# Mutating a minibinder against a ferritin/DPS domain-containing protein

The target is a ferritin/DPS domain-containing protein: MVSNSASGRRKKEVIMATPAINIGIEENARVEIADGVSRVLADSYSLYLKTHNFHWNVTGPMFNSLHNMFEEQYTELATAVDDIAERIRALGARAPGSYSEYAKLTSIPEESSTPDAQEMIRQLVTGHEIVARTAREVFATADEAHDEPTADLLTERMQLHEKTAWMLRSMLE

The starting design is a 63-residue minibinder: DERAELERRLARVQARKRELEREIEDMESSGGFLDPDDLEAFQEILRIFEERIRRFRARIAAA

Predicted complex (target, then binder):
């Protein structure tokens, strides 16, 4: 008579309402990758909010260029967060979707006041670099597990954020 | 079929590498200030693509 913890696990597996995910990536790896991608999501949403804030509040002689540039940036981020969240879901995990979850996960500091235009640019350089570093850390995990769709997403995010940081930094010369 | 999927992934990364090489060329020829750390960050992604290409080729040869 088979009566160990294995029988409990088999009963659990039998009563699942939907088929188990079988995409060629081990469950432990999927969980680790999804946790990492959740940090990328939180950083991206935090950067979206900060960039949106600065779009509304920027003033000064660079207003026209910054107002337009920040709009392009938060618009891109709005599309990206959907792609990032959907990858988390494809890995079998719940995508975090609340302010409190993002606050715990993100490394991007909030801005609750109105800095001048140059400080806004500095904070966005920092924010884009933070997302790029987070994406790079998670890439190593995804790559090791042969999670090619996640690896592709993360290198896309690295490239975009590094280019954006370069462009923003160039405005501070 | 497995080989075909690997070949599609190889082609995709090769295309991404070519696009990144063009971006690096654009950065280097822009005439403005280019922080060496910004260029290095792009070159690190280039090295990632080169390593993925090497591994895809090895898996294709073994399949």
């Amino acid at each position: 008579m088979v009566s160990n913890s294995a029988s409990g696990r088999r009963k659990k597996e039998v009563i699942m309402a939907t088929p188990a995910i079988n995409i060629g990536i081990e469950e432990n790896a999927r969980v680790e990758i999804a946790d990492g991608v959740s940090r990328v999501l939180a950083d991206s949403y935090s950067l979206y909010l900060k960039t949106h804030n600065f779009h509304w509040n920027v003033t000064g002689p660079m207003f026209n260029s910054l107002h337009n540039m920040f709009e392009e940036q938060y618009t891109e981020l709005a599309t990206a967060v959907d792609d990032i969240a959907e990858r988390i879901r494809a890995l079998g995990a719940r995508a975090p979707g609340s302010y409190s979850e993002y606050a715990k996960l993100t490394s991007i500091p909030e801005e609750s006041s109105t800095p001048d235009a140059q400080e806004m640019i500095r904070q966005l350089v920092t924010g884009h670099e933070i997302v790029a570093r987070t994406a790079r850390e998670v890439f190593a995990t995804a790559d090791e597990a042969h999670d090619e769709p996640t690896a592709d997403l993360l290198t896309e995010r690295m490239q975009l954020h590094e280019k954006t940081a370069w462009m923003l930094r160039s405005m501070l010369e | 079929d497995e080989r075909a999927e690997l070949e599609r992934r190889l082609a995709r990364v090769q295309a991404r590498k070519r696009e990144l090489e063009r971006e690096i060329e654009d950065m280097e020829s822009s005439g403005g200030f280019l922080d060496p750390d910004d260029l290095e960050a792009f070159q690190e992604i280039l090295r990632i693509f080169e390593e993925r290409i090497r591994r895809f080729r090895a898996r294709i040869a073994a399949a």

The binder laid two helices and their connecting loop against a largely helical site. The target offered an acidic patch (Asp143, Glu148, Asp152) beside Phe139, a middle stretch around Met158, Gln159 and Glu162, and a far end bearing Trp166, Arg169 and the loop residue Glu173.

All structures and binding outcomes described here were computed, not measured. Each design was compared with its parent, the best design up to that point. Mutations always refer to the binder.

## Design 1: M27N

Met27, in the binder's first helix, rested against the target's Trp166. With M27N, the design was predicted to bind more weakly. Asn27 made no lasting contact, probably because a short polar side chain covers an aromatic ring poorly.

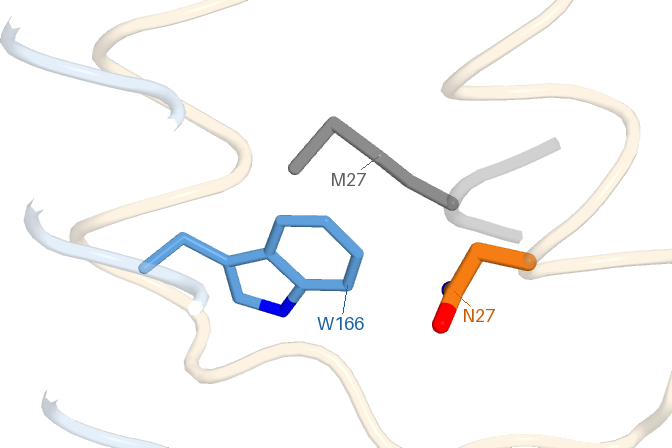
M27N beside Trp166, with the old side chain gray, the new one orange and target residues blue. Only one of the repeated predictions is pictured each time, with dashes for its possible hydrogen bonds; some don't hold up in repeat predictions, and the text doesn't count them.

## Design 2: F33K

F33K replaced a loop phenylalanine that lay against the target's Glu173. Predicted binding was essentially unchanged, and the parent stayed. Lys33 only grazed Trp166 and Glu173, suggesting that the ring had contributed little.

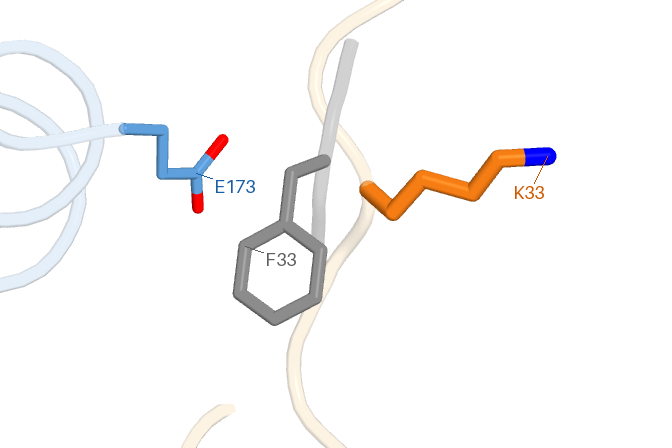
F33K near the target's Glu173.

## Design 3: E44Q

Glu44, in the second helix, formed a salt bridge with the target's Arg136. E44Q left predicted affinity about level and was not kept. Gln44 hydrogen-bonded to the same arginine, so the charge appeared dispensable.

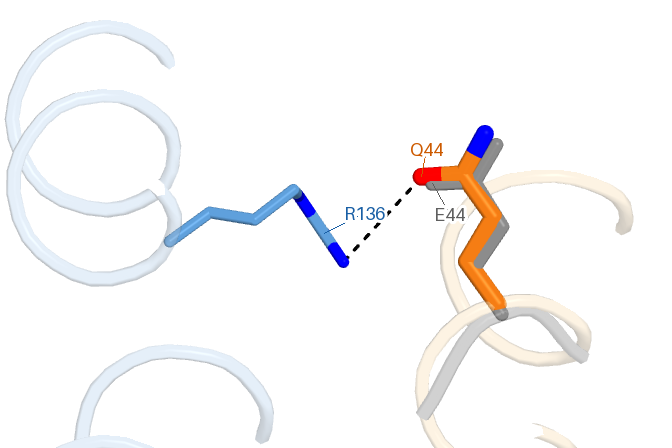
E44Q and the target's Arg136.

## Design 4: L20N, I45K and R52N

Binder Leu20 touched Gln159, Ile45 sat on Met158, Gln159 and Glu162, and Arg52 lay on Phe139 while pairing with Glu148 and Asp152. Together, L20N, I45K and R52N were predicted to diminish binding greatly. No reliable binding arrangement emerged. Lost hydrophobic packing and lost salt bridges were both plausible causes.

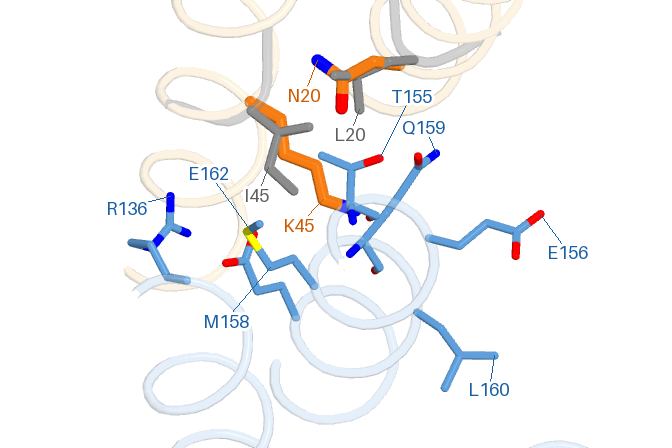
I45K and L20N overlaid on the parent's pose, near Met158, Gln159 and Glu162.

## Design 5: L20V, F33M and F49T

L20V, F33M and F49T altered residues that touched the target's Gln159, Glu173 and Thr155, respectively. Predicted binding was reduced. Each replacement only brushed its former partner, and the Glu44–Arg136 salt bridge disappeared. The smaller side chains may have left the interface underfilled.

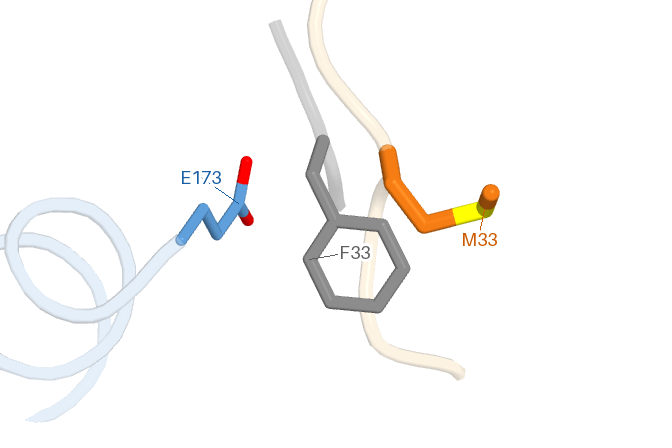
F33M beside the target's Glu173.

## Design 6: L34I, F42W and I45Y

Binder Leu34 contacted Trp166, Phe42 covered Glu162 and Lys163, and Ile45 occupied the site's middle. The combination of L34I, F42W and I45Y was expected to hurt binding badly. The binder could not be placed with confidence, perhaps because larger aromatics crowded a snug region.

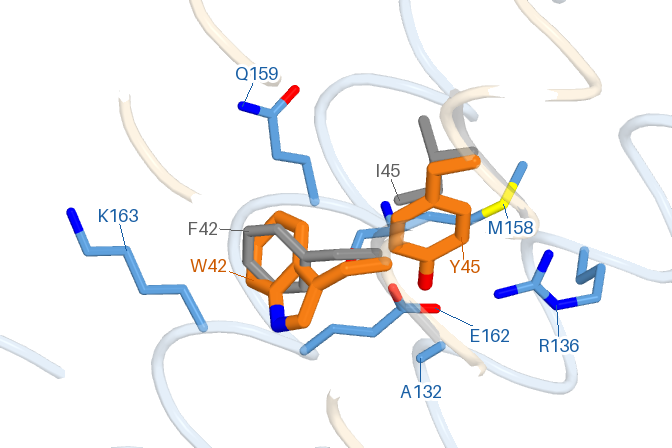
I45Y and F42W superimposed on the parent's pose, around Met158, Gln159, Glu162 and Lys163.

## Design 7: F33Y

F33Y added a hydroxyl to the binder's ring beside Glu173. Predicted affinity hardly moved, so phenylalanine remained. Tyr33 made a backbone hydrogen bond with the target's Trp166, but as with lysine, the side chain's identity seemed to matter little.

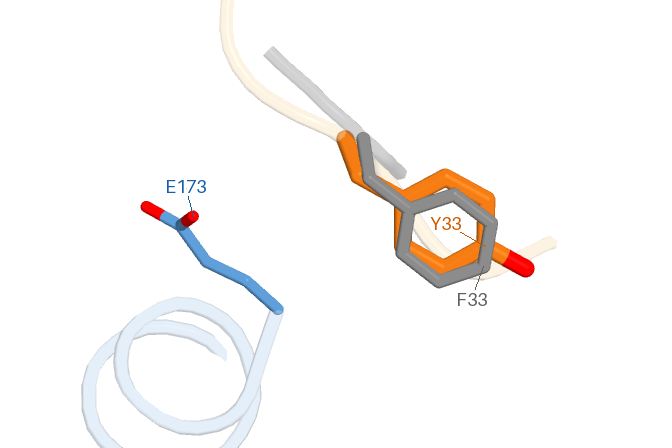
F33Y next to the target's Glu173.

## Design 8: E23D

Glu23, in the first helix, hydrogen-bonded to the target's Gln159 and paired with Lys163. With E23D, the design was predicted to bind more tightly and became the parent. Asp23 gave up the hydrogen bond but kept the salt bridge and nestled against Lys163. A shorter acid may hold that pairing at less cost in flexibility.

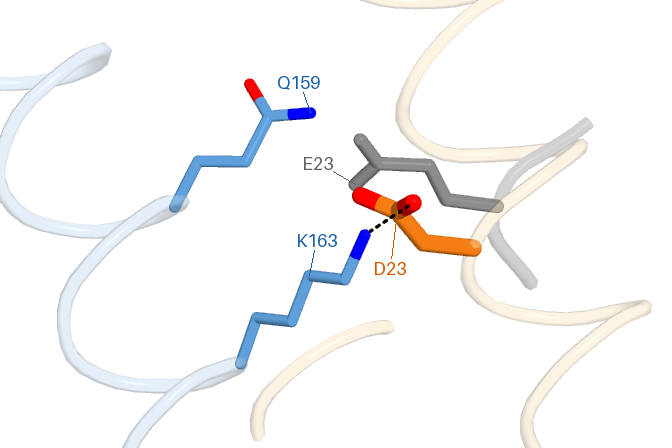
E23D with the target's Gln159 and Lys163.

## Design 9: A41R

A41R lengthened a small second-helix residue that touched the target's Glu162. Predicted affinity increased, and Arg41 joined Asp23 in the parent. The arginine lay along Glu162 and formed salt bridges with it and Glu129. These pairings apparently outweighed repulsion from the target's nearby Arg169.

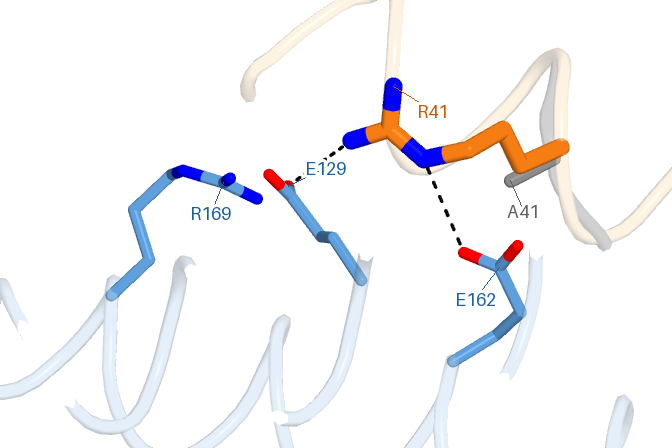
A41R among the target's Glu129, Glu162 and Arg169.

## Design 10: M27W, R41N and F42K

In the parent, Met27 touched Trp166, Arg41 bridged Glu129 and Glu162, and Phe42 contacted Glu162, Lys163 and Trp166. M27W, R41N and F42K together lowered predicted affinity sharply. The complex's geometry became uncertain. Losing Arg41's charge and placing a lysine near the target's Lys163 could both have contributed.

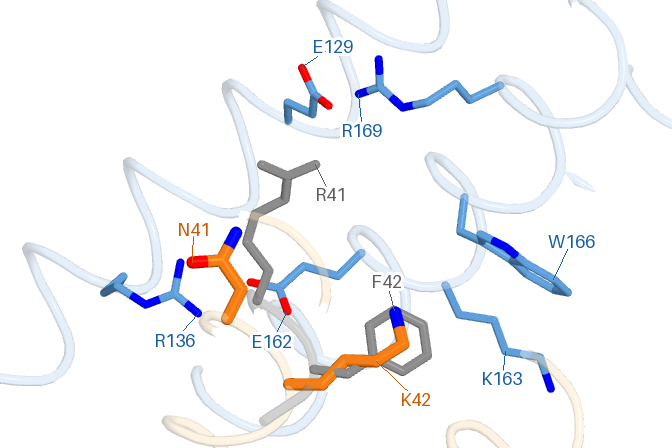
R41N and F42K near Glu129, Glu162, Lys163 and Trp166.

## Design 11: M27I

M27I put a branched hydrophobic residue in place of the methionine on the target's Trp166. Predicted binding was reduced. Ile27 still touched the ring, but the binder's Asp35 lost Arg169 and its Arg52 lost Asp143. Methionine's length and flexibility may seat the binder better than either isoleucine or asparagine.

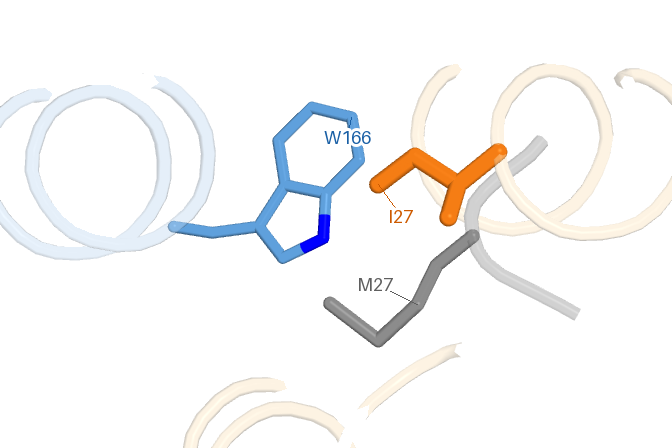
M27I against the target's Trp166.

## Design 12: R16N, F49Y and R55K

Binder Arg16 touched Glu156 and made a backbone hydrogen bond with Gln159, Phe49 rested on Gln159, and Arg55 paired with Asp143. With R16N, F49Y and R55K, weaker binding was predicted. Asn16 hydrogen-bonded to Glu156, Tyr49 did so to Gln159, and Lys55 paired with Asp143 and Glu148. However, the Arg41–Glu129 and Asp35–Arg169 salt bridges vanished, which may have outweighed those gains.

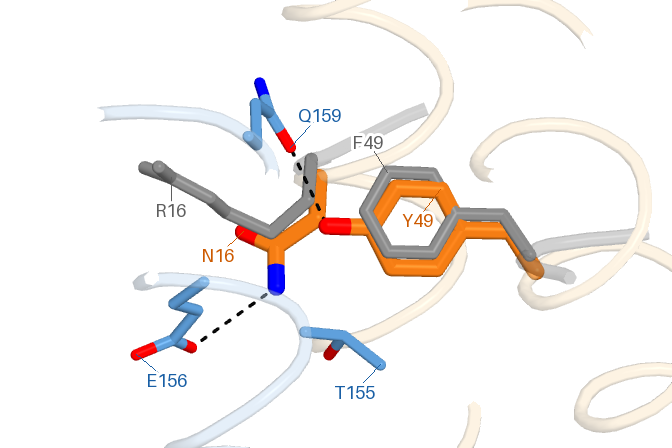
R16N and F49Y with the target's Thr155, Glu156 and Gln159.

## Design 13: R9E, R52Q and R59L

R9E, R52Q and R59L replaced arginines facing the target's acidic patch: Arg9 paired with Asp152, Arg59 with Glu148, and Arg52 with both and with Asp143. Predicted affinity fell steeply, and no trustworthy complex was obtained. Removing positive charge while adding an acid probably spoiled the electrostatic match.

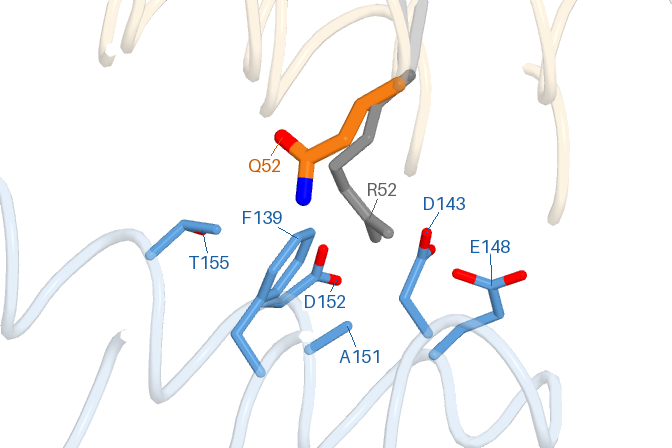
R52Q laid onto the parent's pose, near Phe139, Asp143, Glu148 and Asp152.

## Design 14: R12K, I45K and R52F

Binder Arg12 only skimmed Glu156, whereas Ile45 sat on Met158 and its neighbours, and Arg52 spanned Phe139 and the acidic patch. R12K, I45K and R52F were expected to hurt binding severely. The binder's placement was unresolved. As in design 4, a charge replaced central hydrophobic packing while Arg52 was removed, so their effects could not be separated.

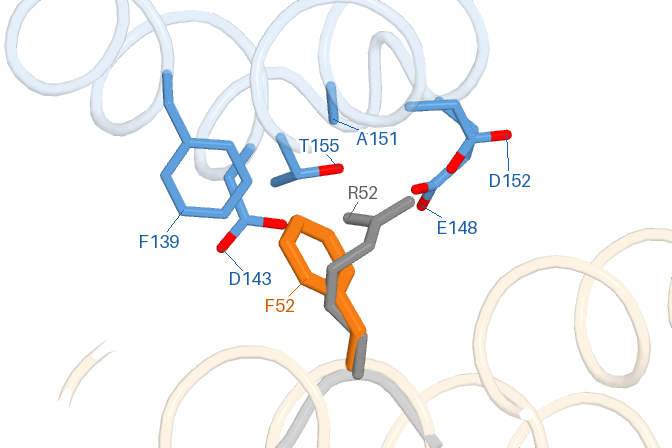
R52F overlaid on the parent's pose, beside Phe139, Asp143, Glu148 and Asp152.

## Design 15: E44D

E44D shortened the binder's acid that paired with Arg136. Predicted binding stayed about the same, and the parent was retained. Asp44 scarcely reached the arginine, further suggesting that this salt bridge added little.

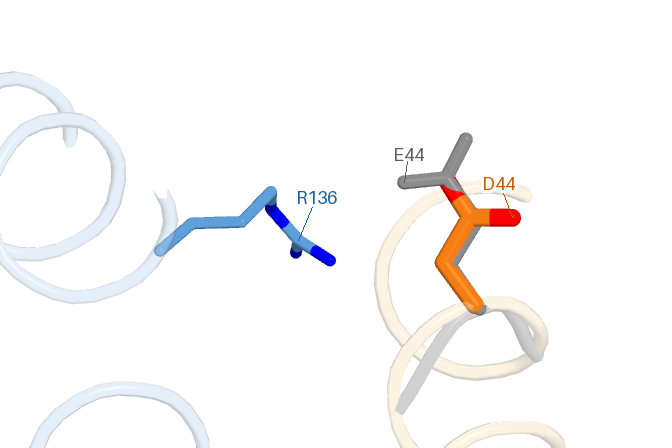
E44D near the target's Arg136.

## Design 16: M27F, R41H and R55Y

M27F, R41H and R55Y changed the binder residues on Trp166, on Glu129 and Glu162, and on Asp143, respectively. The design was predicted to bind far more weakly. No dependable model of the complex resulted. Exchanging flexible side chains for rings, mostly at the expense of positive charge, may have upset both fit and attraction.

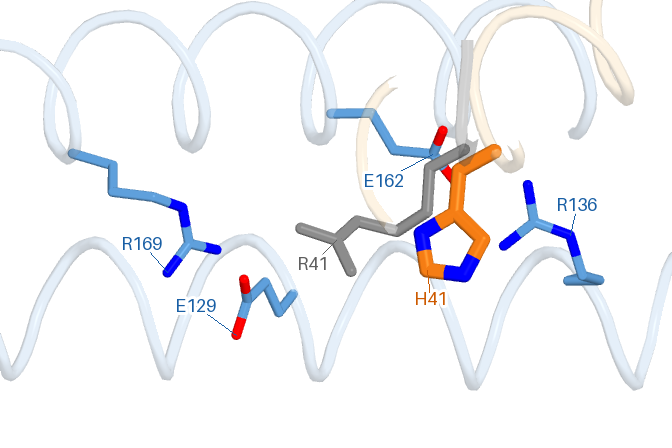
R41H among the target's Glu129, Arg136, Glu162 and Arg169.

## Design 17: D38N, R52A and R55M

Binder Asp38 touched Trp166 and paired with Arg169, close to the like-charged Glu129, while Arg52 and Arg55 engaged the acidic patch. Predicted binding was greatly reduced by D38N, R52A and R55M. The binder's position was left in doubt, plausibly because charges were stripped from both ends of the interface.

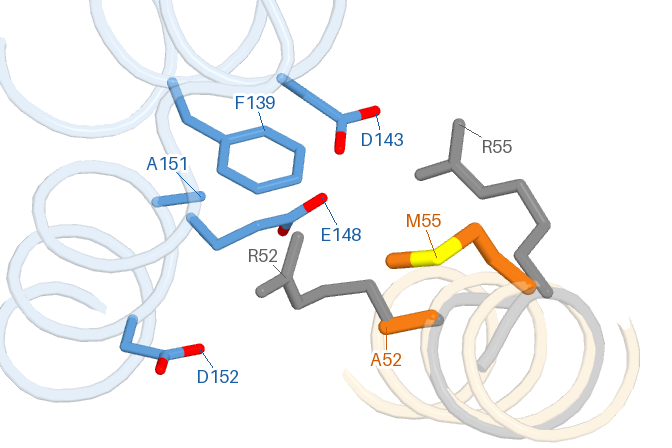
R52A and R55M superimposed on the parent's pose, near Phe139, Asp143, Glu148 and Asp152.

## Design 18: R41Q

R41Q alone neutralized the binder residue that bridged Glu129 and Glu162. Predicted affinity decreased sharply. Gln41 still touched Glu162 and hydrogen-bonded to Arg136, but its predecessor's salt bridges were gone, as was the Asp35–Arg169 pair. Together with A41R, this suggested that the position rewards a long, positive side chain.

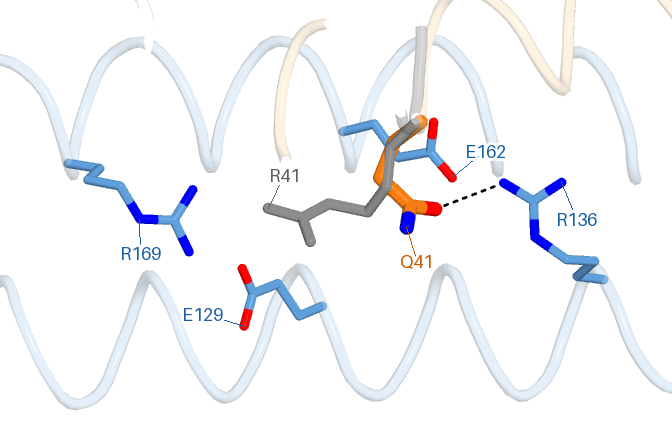
R41Q with the target's Glu129, Arg136, Glu162 and Arg169.

## Design 19: R9W, G32H and D38E

Binder Arg9 lay on Glu148 and Pro149 and paired with Asp152, Gly32 in the loop had no stable contact, and Asp38 touched Trp166 and paired with Arg169. R9W, G32H and D38E were predicted to boost binding, and all were kept.

Trp9 covered Glu148, Pro149 and Asp152, while the binder's Arg16 gained a salt bridge to Asp152. His32 settled against Trp166, Ser170 and Glu173, hydrogen-bonding to the last. Glu38 retained the Arg169 pairing and was no longer close to Glu129. Broader packing and less repulsion could explain the gain, though no mutation was tested alone.

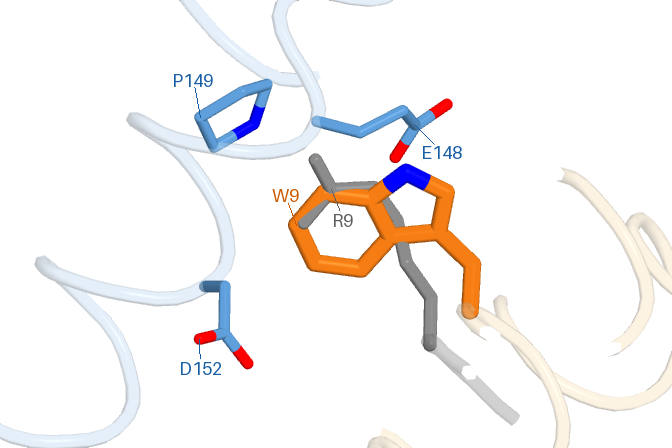
R9W beside the target's Glu148, Pro149 and Asp152.

## The final design

Design 19 was the best overall, carrying R9W, E23D, G32H, D38E and A41R. Its interface was modelled with confidence, and it was predicted to bind far more tightly than the starting design.

Final sequence: DERAELERWLARVQARKRELERDIEDMESSGHFLDPDELERFQEILRIFEERIRRFRARIAAA

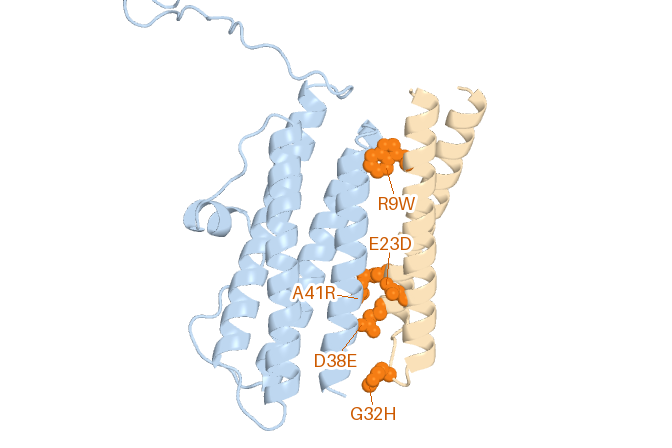
The final complex, with the target pale blue, the binder pale orange and side chains that differ from the start as orange spheres.

## What this target wants from a binder

The predictions favor charge matching around a hydrophobic middle. The clearest evidence, from single mutations, supports arginine at binder position 41 for the target's Glu129 and Glu162, aspartate at 23 for Lys163, and methionine at 27 for Trp166.

Combined mutations give less certain support to the rest. They favor arginines at 52, 55 and 59 facing the acidic patch, and hydrophobic Leu20, Phe42, Ile45 and Phe49 along the target's Thr155 to Lys163. Trp9 over Pro149, His32 beside Trp166 and Glu173, and Glu38 opposite Arg169 were favored as a set. Positions 33 and 44 tolerated each single substitution tried.

The predictions argue against neutralizing position 41 or putting asparagine or isoleucine at 27. More tentatively, they disfavor removing several arginines from the second helix, and shrinking, enlarging or charging the central hydrophobic residues.